# Designing an antibody Fv against LAMTOR5

The target is Ragulator complex protein LAMTOR5 from Ciona, possibly a single domain of it: METALQEKLKQAIQKPNVSGVICSDMHGLCLGCKGDVSKKLAGPMAAMCEEANKVRVPNSERLLAIAIEAYGSNTDAKTLLVNQTDQVCTGIIKDVRD

The starting Fv, with heavy (H:) and light (L:) chains each numbered sequentially and prefixes distinguishing their residues from the target's: VH: EVQLVQSGPELKKPGASVKVSCKASGYTFTYYTINWVRQAPGQGLEWMGWIFPFLGLSTYADDFKGRFVFSLDTSVSTAYLQISSLKAEDTAVYYCERGFRFDNWGQGTLVTVSS VL: DIQVTQSPSSLSASVGDRVTITCITSTDIGYYVNWYQQKPGKVPKLLISGSSNLEPGVPSRFSGSGSGTDFTLTISSLQPEDVATYYCLQPFILPRTFGQGTKVEIK

Predicted starting complex, target first:
């Protein structure tokens, strides 16, 4: 039985420059991951979403997205994008070339 | 309760290096970013960048790319700011701060650079 | 990079006056502006999160408003203990950016 979430993970990992994708619930339980990413990232990711929710969006028209841009030790740049939809946190790791 | 305790004040000469520590307690250290913020005497707050302990990845604001290095020792829940080739203009209070809301600040570390 | 321009840079007002501080961003950031109070020799204290959410323990004379690019911190009746420097911060889009600060003094 394949869920809508598993299909979204398959689609996300196939996009250009995406090296990893991970989803968690709001408690840090990994719901699925693909590519070059540790499922242990689910905990920190849920914590990020919880902390961002404390800013309190006055209405639900605008989803909260978090970007962490960083460089690896050998000049390869990576971006971690964290977004929340409903009660699911999604992390996408992108390799940044150029 | 969340606490960030920084190392004590430093007096340095131009050209030297300094390493400021920020020891965290009261939370899971690897789950939250650590920001570094500079405040020169009589000046405003300036975000220097952050480090995400889980991935060991850092982002530096443009003015702080080069002589400023963020590092960690996760075994003792401590973040570090190292400044090399110190200049008089580096004289400031340096704060560490946890997370996105900037509501958990260390007490600040005064670094004075004078000849 | 997002520019965050805070005005005025300083102001002097009497006890009981209404004080307004503004923060303008170079791009639309939704509601994600925080306001901080810093007294001399102290660490900054969060007053307002998400443009308008008053933090626990902060006096009700403080309020925030705005969205998009224009944000305001208001002190409805200035008190002697409100002498401080006030900063806005956009905390989510890199590089995270403080306004230049507004020094508030009593006449």
């Amino acid at each position: 039985m394949e869920t809508a979430l598993q299909e979204k993970l398959k689609q996300a990992i196939q996009k250009p420059n995406v090296s990893g994708v991970i989803c968690s619930d709001m408690h840090g339980l990994c719901l699925g991951c693909k590519g070059d990413v540790s499922k242990k990232l689910a905990g920190p990711m849920a914590a990020m979403c919880e902390e961002a929710n404390k800013v309190r969006v006055p209405n639900s028209e605008r989803l909260l997205a978090i970007a962490i841009e960083a460089y690896g030790s050998n000049t390869d740049a990576k971006t971690l994008l964290v977004n929340q939809t409903d009660q699911v946190c999604t992390g996408i790791i992108k390799d940044v070339r150029d | 309760e969340v606490q960030l305790v920084q190392s004590g004040p430093e007096l340095k000469k131009p050209g030297a290096s300094v390493k400021v520590s920020c020891k965290a307690s009261g939370y899971t250290f690897t789950y939250y970013t650590i920001n570094w913020v500079r405040q020169a005497p009589g000046q405003g707050l300036e975000w220097m960048g952050w480090i995400f302990p889980f991935l060991g990845l850092s982002t530096y604001a443009d003015d702080f790319k080069g002589r400023f290095v963020f590092s960690l020792d996760t075994s003792v829940s401590t973040a570090y700011l190292q400044i090399s080739s110190l200049k008089a203009e580096d004289t400031a209070v340096y704060y560490c701060e946890r997370g996105f809301r900037f509501d958990n600040w260390g007490q600040g570390t005064l670094v004075t650079v004078s000849s | 990079d997002i520019q965050v321009t805070q005005s005025p840079s300083s102001l002097s007002a009497s006890v009981g006056d209404r004080v307004t501080i503004t923060c303008i961003t170079s791009t639309d950031i939704g509601y994600y502006v925080n306001w901080y109070q810093q007294k001399p020799g102290k660490v900054p204290k969060l007053l307002i999160s998400g443009s308008s959410n008053l933090e626990p323990g902060v006096p009700s004379r403080f309020s925030g408003s705005g969205s998009g690019t224009d944000f305001t911190l208001t002190i409805s009746s200035l008190q002697p203990e409100d002498v401080a420097t006030y900063y806005c911060l956009q905390p989510f889009i890199l590089p995270r950016t403080f306004g230049q600060g507004t020094k508030v003094e009593i006449k």

All structures and binding effects described here come from prediction, not experiment.

## Round 1

H:Tyr31 and H:Tyr32 cover a target helix at Gly43, Pro44, Ala47 and Glu51, H:Ser58 grazes the Glu69–Tyr71 strand, and L:Leu94 meets Glu69. What do H:Y31G, H:Y32N, H:S58G and L:L94A do together?

They are predicted to impair binding, so the starting design remains the template. The variant cannot be placed reliably. Lost packing is plausible, though no single replacement can be blamed.

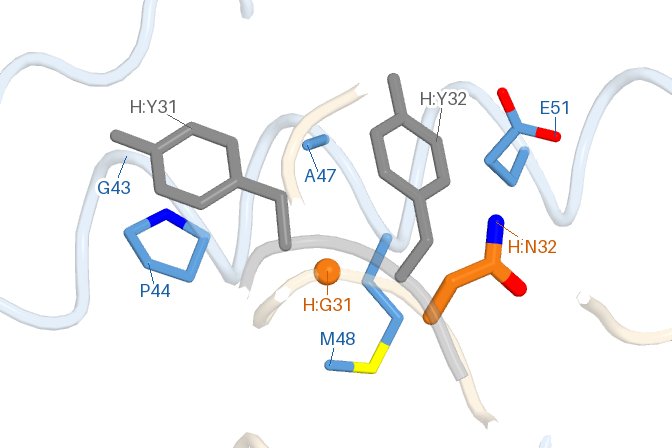
H:Y31G and H:Y32N near Gly43, Pro44, Ala47 and Glu51, with old side chains gray, new ones orange and target residues blue. The close-ups each come from a single predicted structure, whose polar contacts are dashed; a bond that most other predictions lack is treated as absent in the text.

## Round 2

H:Gly99 lies just within reach of Glu51. How does H:G99R fare?

It underperforms in silico and is dropped. No dependable pose emerges. Arginine could pair with glutamate, but this glycine site may lack the room.

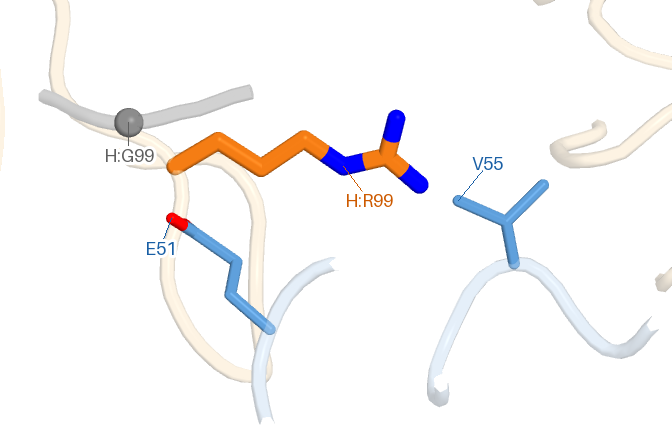
H:G99R near Glu51 and Val55, with the variant laid onto the template's pose.

## Round 3

H:Tyr31 rests on Gly43, Pro44 and Ala47, while L:Asn53 skims Arg56. What follows from H:Y31M with L:N53I?

The pair is predicted to impair binding and is discarded. The binding mode becomes uncertain. Flexible methionine may cover the helix less well than a ring, but L:N53I could also contribute.

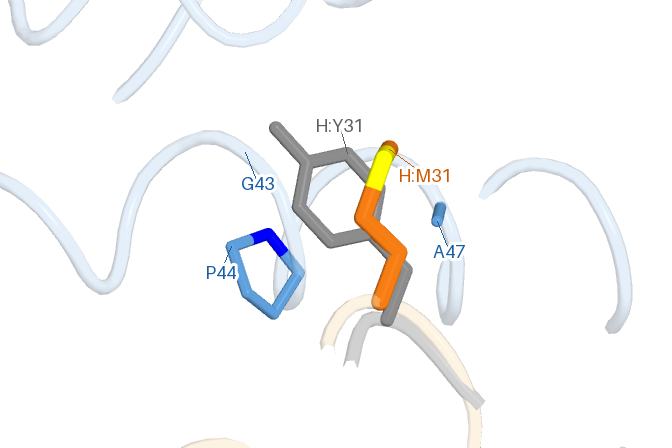
H:Y31M beside Gly43, Pro44 and Ala47.

## Round 4

H:Ser58, in CDR-H2, only brushes Glu69, Ala70 and Tyr71. What is the effect of H:S58P?

The template stays, because this variant underperforms in silico. Its placement is unresolved. Proline restricts the backbone and removes an amide hydrogen, which may distort the loop beside the target strand.

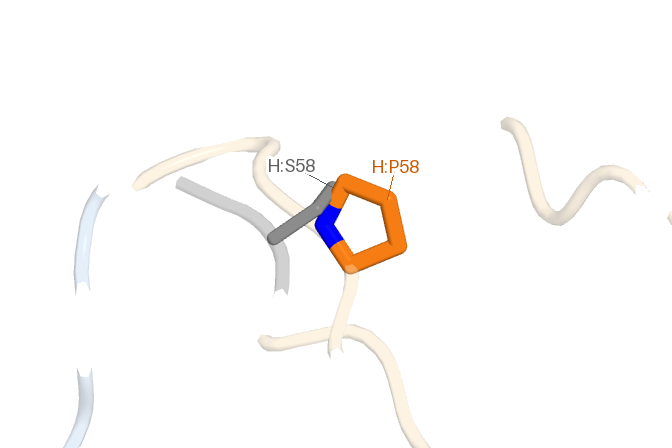
H:S58P, with no target residue close enough to be drawn.

## Round 5

H:Phe54 lies against Lys40, Leu41 and Pro44. What happens with H:F54G?

Binding is predicted to be impaired, and phenylalanine stays. Without a trustworthy pose, the likeliest explanation is the loss of a broad nonpolar surface against the helix, perhaps with added loop flexibility.

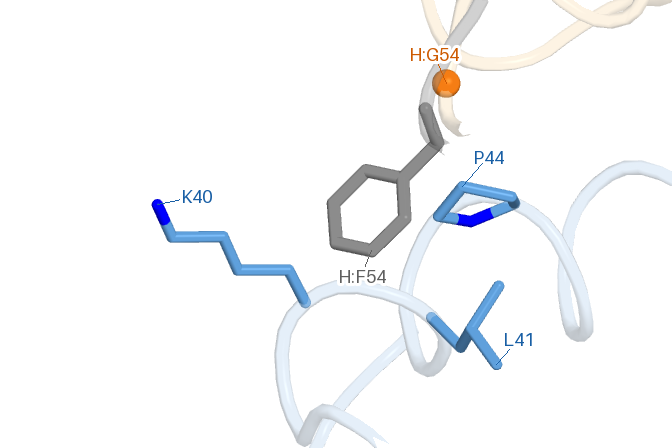
H:F54G beside Lys40, Leu41 and Pro44.

## Round 6

H:Tyr31 covers the Pro44 patch and L:Leu94 touches Glu69, while L:Gly30 grazes Arg62 and framework L:Ser49 grazes Lys54 and Val55. How do H:Y31A, L:G30E, L:S49A and L:L94R compare?

The set underperforms in silico and is left behind. No convincing complex forms in the model. The new charges look complementary to Arg62 and Glu69, but any benefit may be outweighed by losing the tyrosine.

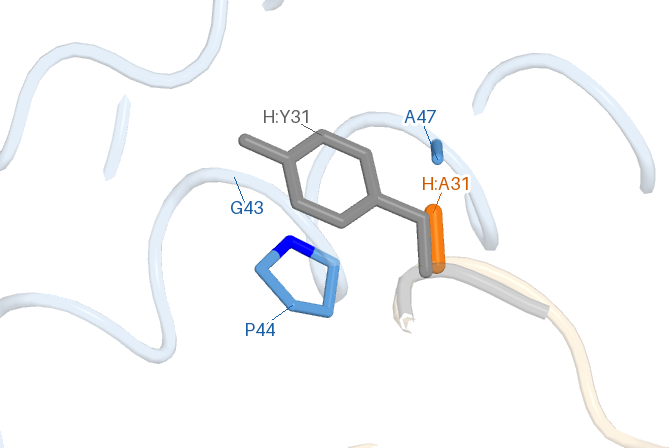
H:Y31A near Gly43, Pro44 and Ala47, with the variant laid onto the template's pose.

## Round 7

H:Phe100 contacts Met48 and Ile66, and L:Phe92 contacts Ala52, Val55 and Leu64. What comes of H:F100Y with L:F92W?

Together they are predicted to impair binding, and neither is kept. The docking is ambiguous. Both add bulk and a polar group against nonpolar residues, so either could fit poorly.

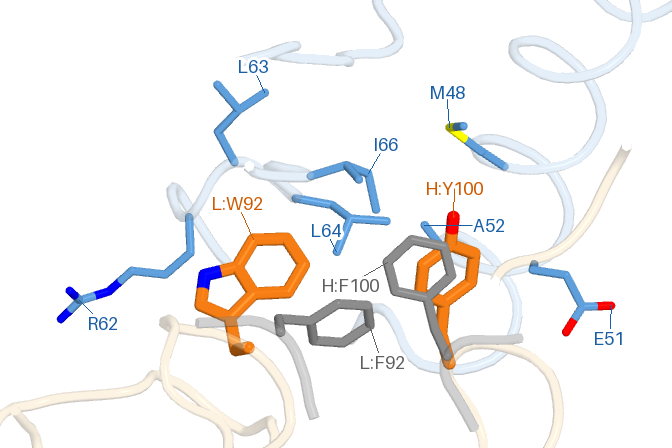
H:F100Y and L:F92W among Met48, Ala52, Leu64 and Ile66.

## Round 8

L:Tyr31, in CDR-L1, has no consistent target contact. Does L:Y31L change anything?

It performs about as well as the template in silico and is not adopted. Leucine reaches Val57, but this contact on a target loop apparently adds little.

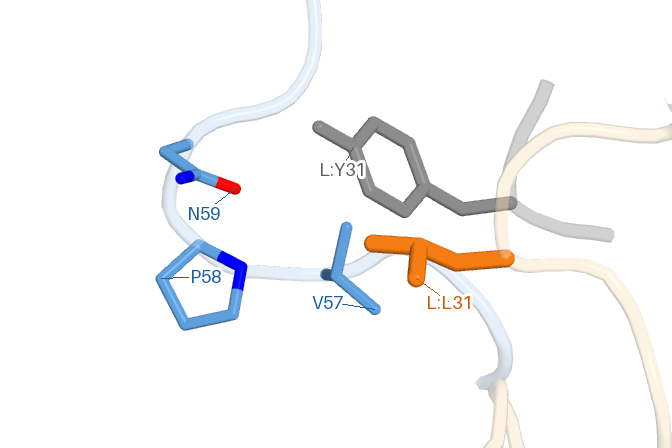
L:Y31L near Val57, Pro58 and Asn59.

## Round 9

H:Tyr31 spans Gly43, Pro44 and Ala47. What does H:Y31N do alone?

This replacement is predicted to impair binding, so tyrosine remains. Although the pose is unreliable, the result isolates the position: a short polar amide probably cannot cover these small nonpolar residues as the ring does.

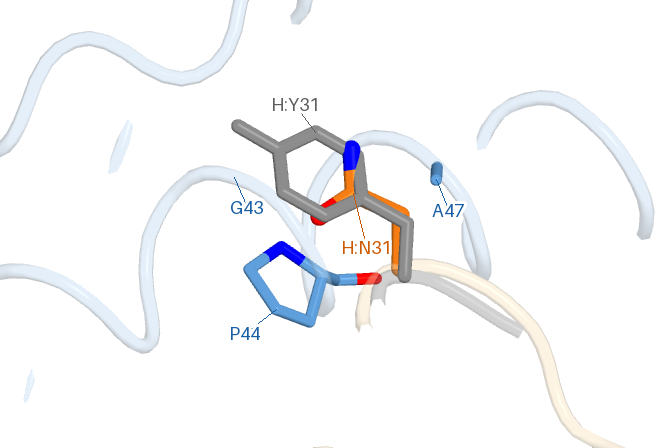
H:Y31N beside Gly43, Pro44 and Ala47.

## Round 10

H:Arg101 lies on Lys54 and Val55, hydrogen-bonding to the Lys54 backbone, and L:Phe92 meets Ala52, Val55 and Leu64. H:Ser58 skims the strand, and L:Tyr31 lacks a steady partner. What results from H:S58N, H:R101S, L:Y31K and L:F92Y?

The combination underperforms in silico and is set aside. It yields no credible pose. A hydroxyl on the nonpolar Val55 patch may be costly, but the causes cannot be separated.

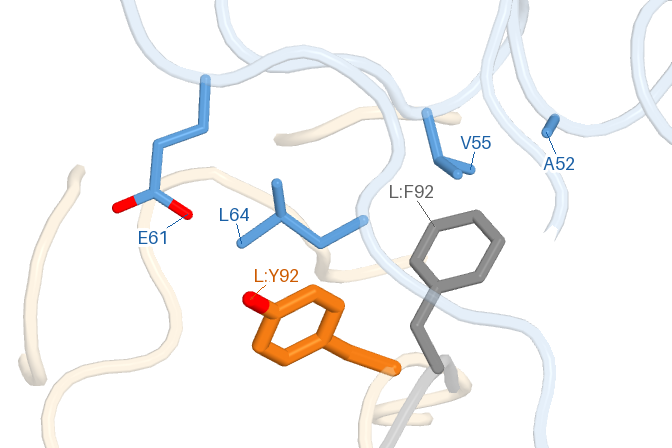
L:F92Y near Ala52, Val55 and Leu64.

## Round 11

H:Leu57, in CDR-H2, touches only Ala70. How does H:L57T perform?

It is predicted to improve binding and enters the template. Threonine hydrogen-bonds to the Glu69 backbone and fits along Glu69, Ala70 and Tyr71, while H:Leu55 gains Ala70. H:Thr59 loses its own bond to Glu69, and H:Phe52 loses Leu41 and Leu80. A short side chain that both packs and bonds seems to suit this strand enough to offset those losses.

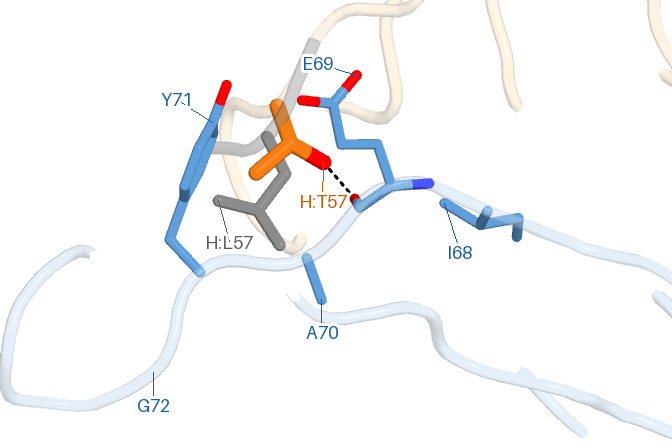
H:L57T along Glu69, Ala70 and Tyr71.

## Round 12

H:Phe100, in CDR-H3, now contacts Met48, Glu51 and Ile66, and its backbone hydrogen-bonds to Glu51. What does H:F100L bring?

The variant outperforms the template in silico and takes its place. Leucine keeps all those contacts, although H:Arg98 loses a salt bridge to Glu51 and H:Arg101 approaches the like-charged Lys54. The contacts do not explain the gain; leucine may simply fit more comfortably.

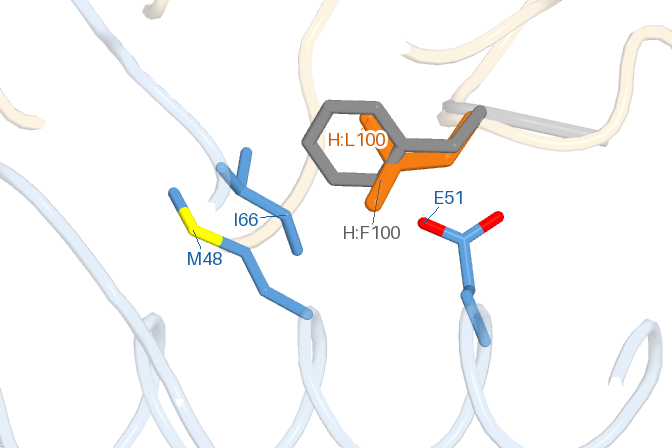
H:F100L against Met48, Glu51 and Ile66.

## Round 13

H:Thr33 has no stable target contact, and H:Leu55 touches Ala70. What do H:T33V and H:L55F achieve?

They are predicted to improve binding, and both join the template. H:Phe55 reaches Leu41, Ala70 and Leu80, H:Val33 brushes Ile68, and L:Phe92 regains Leu64. Broader hydrophobic coverage between helix and sheet is a likely reason, though neither replacement is tested alone.

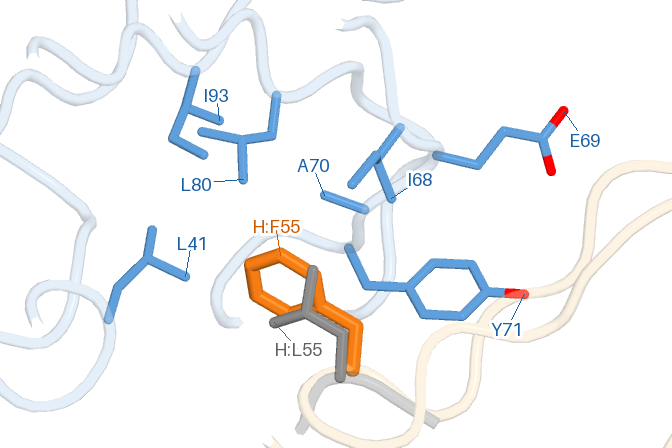
H:L55F near Leu41, Ala70 and Leu80.

## Round 14

H:Thr57 bonds to the Glu69 backbone and lies along Glu69–Tyr71, whereas L:Glu55 has no lasting target contact. What about H:T57L with L:E55Q?

The pair underperforms by a wide margin in silico and is rejected. H:Leu57 touches only Ala70, and H:Phe55 loses Ala70 and Leu80. Backbone bonds from H:Ser58 to Tyr71 and H:Thr59 to Glu69, plus H:Trp50 packing on Ile68, do not compensate. L:Gln55 still makes no steady contact, so losing threonine is the likelier cause, consistent with round 11.

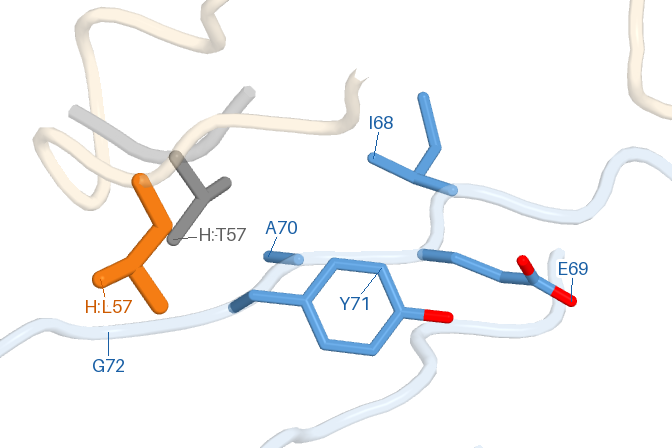
H:T57L along Glu69, Ala70 and Tyr71.

## Round 15

H:Tyr31 still covers Gly43, Pro44 and Ala47. How does H:Y31R compare?

Arginine is predicted to impair binding and is not retained. It reaches Gly43 and Pro44 but misses Ala47. As with asparagine, a polar, nonaromatic side chain seems a poor cover for this patch.

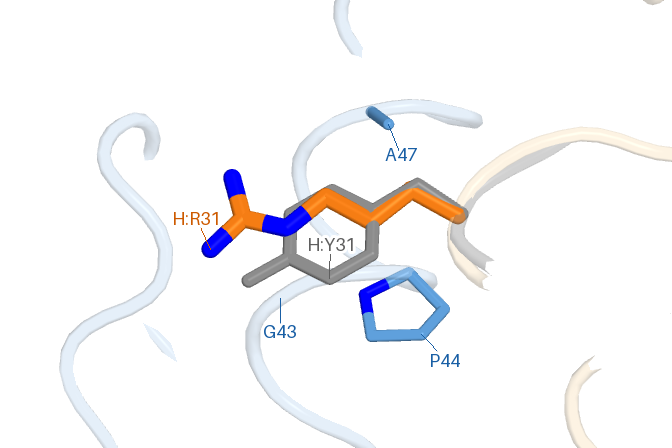
H:Y31R beside Gly43, Pro44 and Ala47.

## Round 16

L:Tyr32 meets Val55 and Leu64 and hydrogen-bonds to the Arg62 backbone. What is the effect of L:Y32L?

Predicted binding is essentially unchanged, and the template keeps tyrosine. Leucine holds only Leu64, suggesting that the other interactions contribute little in this arrangement.

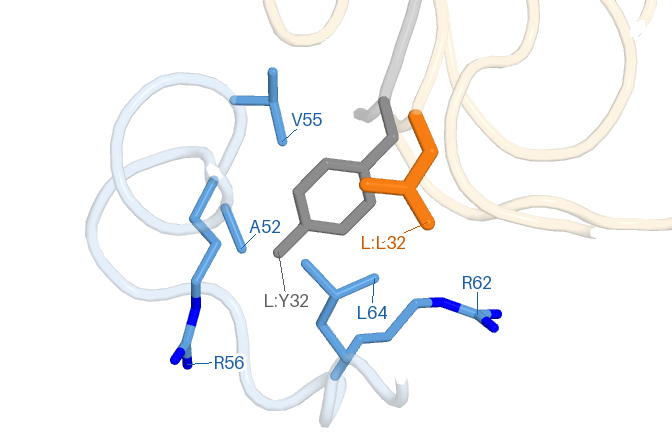
L:Y32L near Val55, Arg62 and Leu64.

## Round 17

H:Tyr31 covers the Pro44 patch, H:Phe52 contacts Pro44, Met48 and Ile68, H:Thr57 bonds to Glu69, and H:Arg101 lies on Glu51, Lys54 and Val55. How do H:Y31F, H:F52Y, H:T57N and H:R101E fare?

They are predicted to impair binding severely, and none is carried forward. No pose is well supported. A buried hydroxyl at H:52, the loss of threonine or repulsion between H:Glu101 and Glu51 could each contribute.

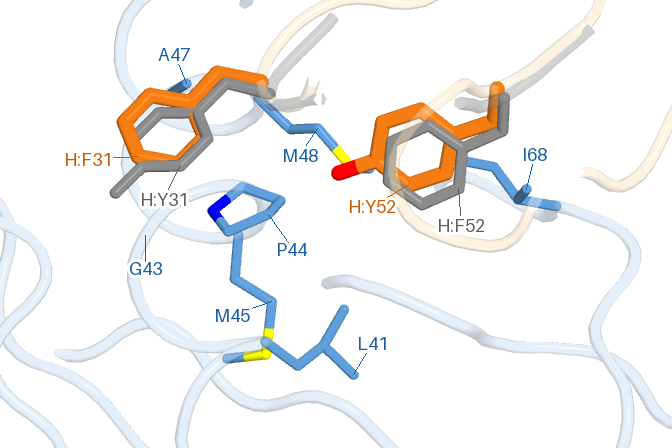
H:Y31F and H:F52Y near Pro44, Ala47, Met48 and Ile68, with the variant laid onto the template's pose.

## Round 18

H:Arg101 contacts Glu51, Lys54 and Val55, and L:Phe92 contacts Ala52, Val55 and Leu64. L:Ile29 grazes Arg62, while L:Val33 has no steady target contact. What follows from H:R101A, L:I29G, L:V33L and L:F92L?

This set outperforms the template in silico and replaces it. H:Ala101 only skims Glu51, L:Leu92 keeps Ala52 and Val55, L:Gly29 brushes Arg62–Leu64, and L:Leu33 stays off the target. L:Gly30 gains a backbone hydrogen bond with Val57, and L:Tyr31 settles on Val55 and Arg56. H:Asp103 no longer sits near the like-charged Glu51, although H:Phe55 loses Leu80 and L:Tyr32 loses Leu64. The smaller side chains may let CDR-L1 settle against the target loop, but the credit belongs to the group.

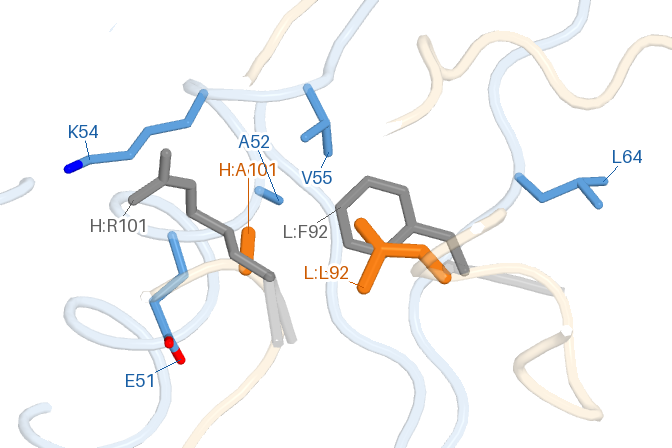
L:F92L and H:R101A near Glu51, Ala52, Lys54 and Val55.

## What the predictions favor

The best design comes from round 18 and far outperforms the start in silico, with a confidently modelled interface. It carries H:T33V, H:L55F, H:L57T, H:F100L, H:R101A, L:I29G, L:V33L and L:F92L.

Its sequence is: VH: EVQLVQSGPELKKPGASVKVSCKASGYTFTYYVINWVRQAPGQGLEWMGWIFPFFGTSTYADDFKGRFVFSLDTSVSTAYLQISSLKAEDTAVYYCERGLAFDNWGQGTLVTVSS VL: DIQVTQSPSSLSASVGDRVTITCITSTDGGYYLNWYQQKPGKVPKLLISGSSNLEPGVPSRFSGSGSGTDFTLTISSLQPEDVATYYCLQPLILPRTFGQGTKVEIK

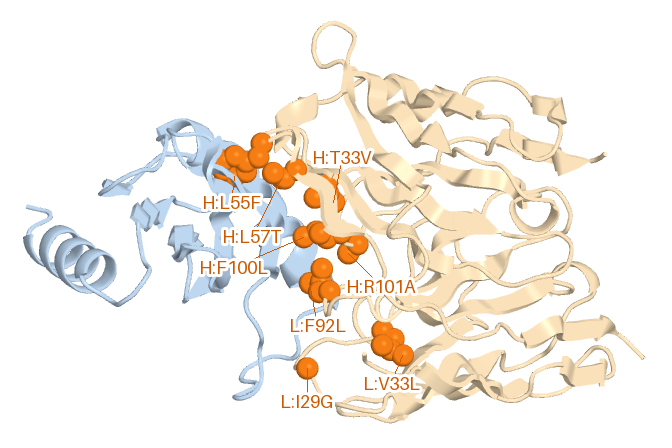
The final complex, with the target pale blue, the binder pale orange and side chains that differ from the start as orange spheres.

On the target helix from Lys40 to Met48, the predictions favor aromatic cover. H:Tyr31 and H:Phe54 each lose ground when replaced alone, and H:Tyr32, H:Phe52 and H:Phe55 extend that surface toward Glu51, Ile68 and Ala70. The Glu69–Tyr71 strand favors a compact hydrogen-bonding threonine at H:57.

Near Met48 and Ile66, leucine at H:100 is preferred to phenylalanine. Leucine at L:92 and alanine at H:101 suit the Glu51–Val55 region, at least in combination with their accompanying replacements. The light chain also holds the Lys54–Val57 stretch through backbone hydrogen bonds from L:Gly30, L:Tyr32 and L:Gly50.

The predictions argue against asparagine or arginine at H:31, glycine at H:54, proline at H:58 and arginine at H:99. More tentatively, they also discourage larger or more polar rings at H:52, H:100 and L:92.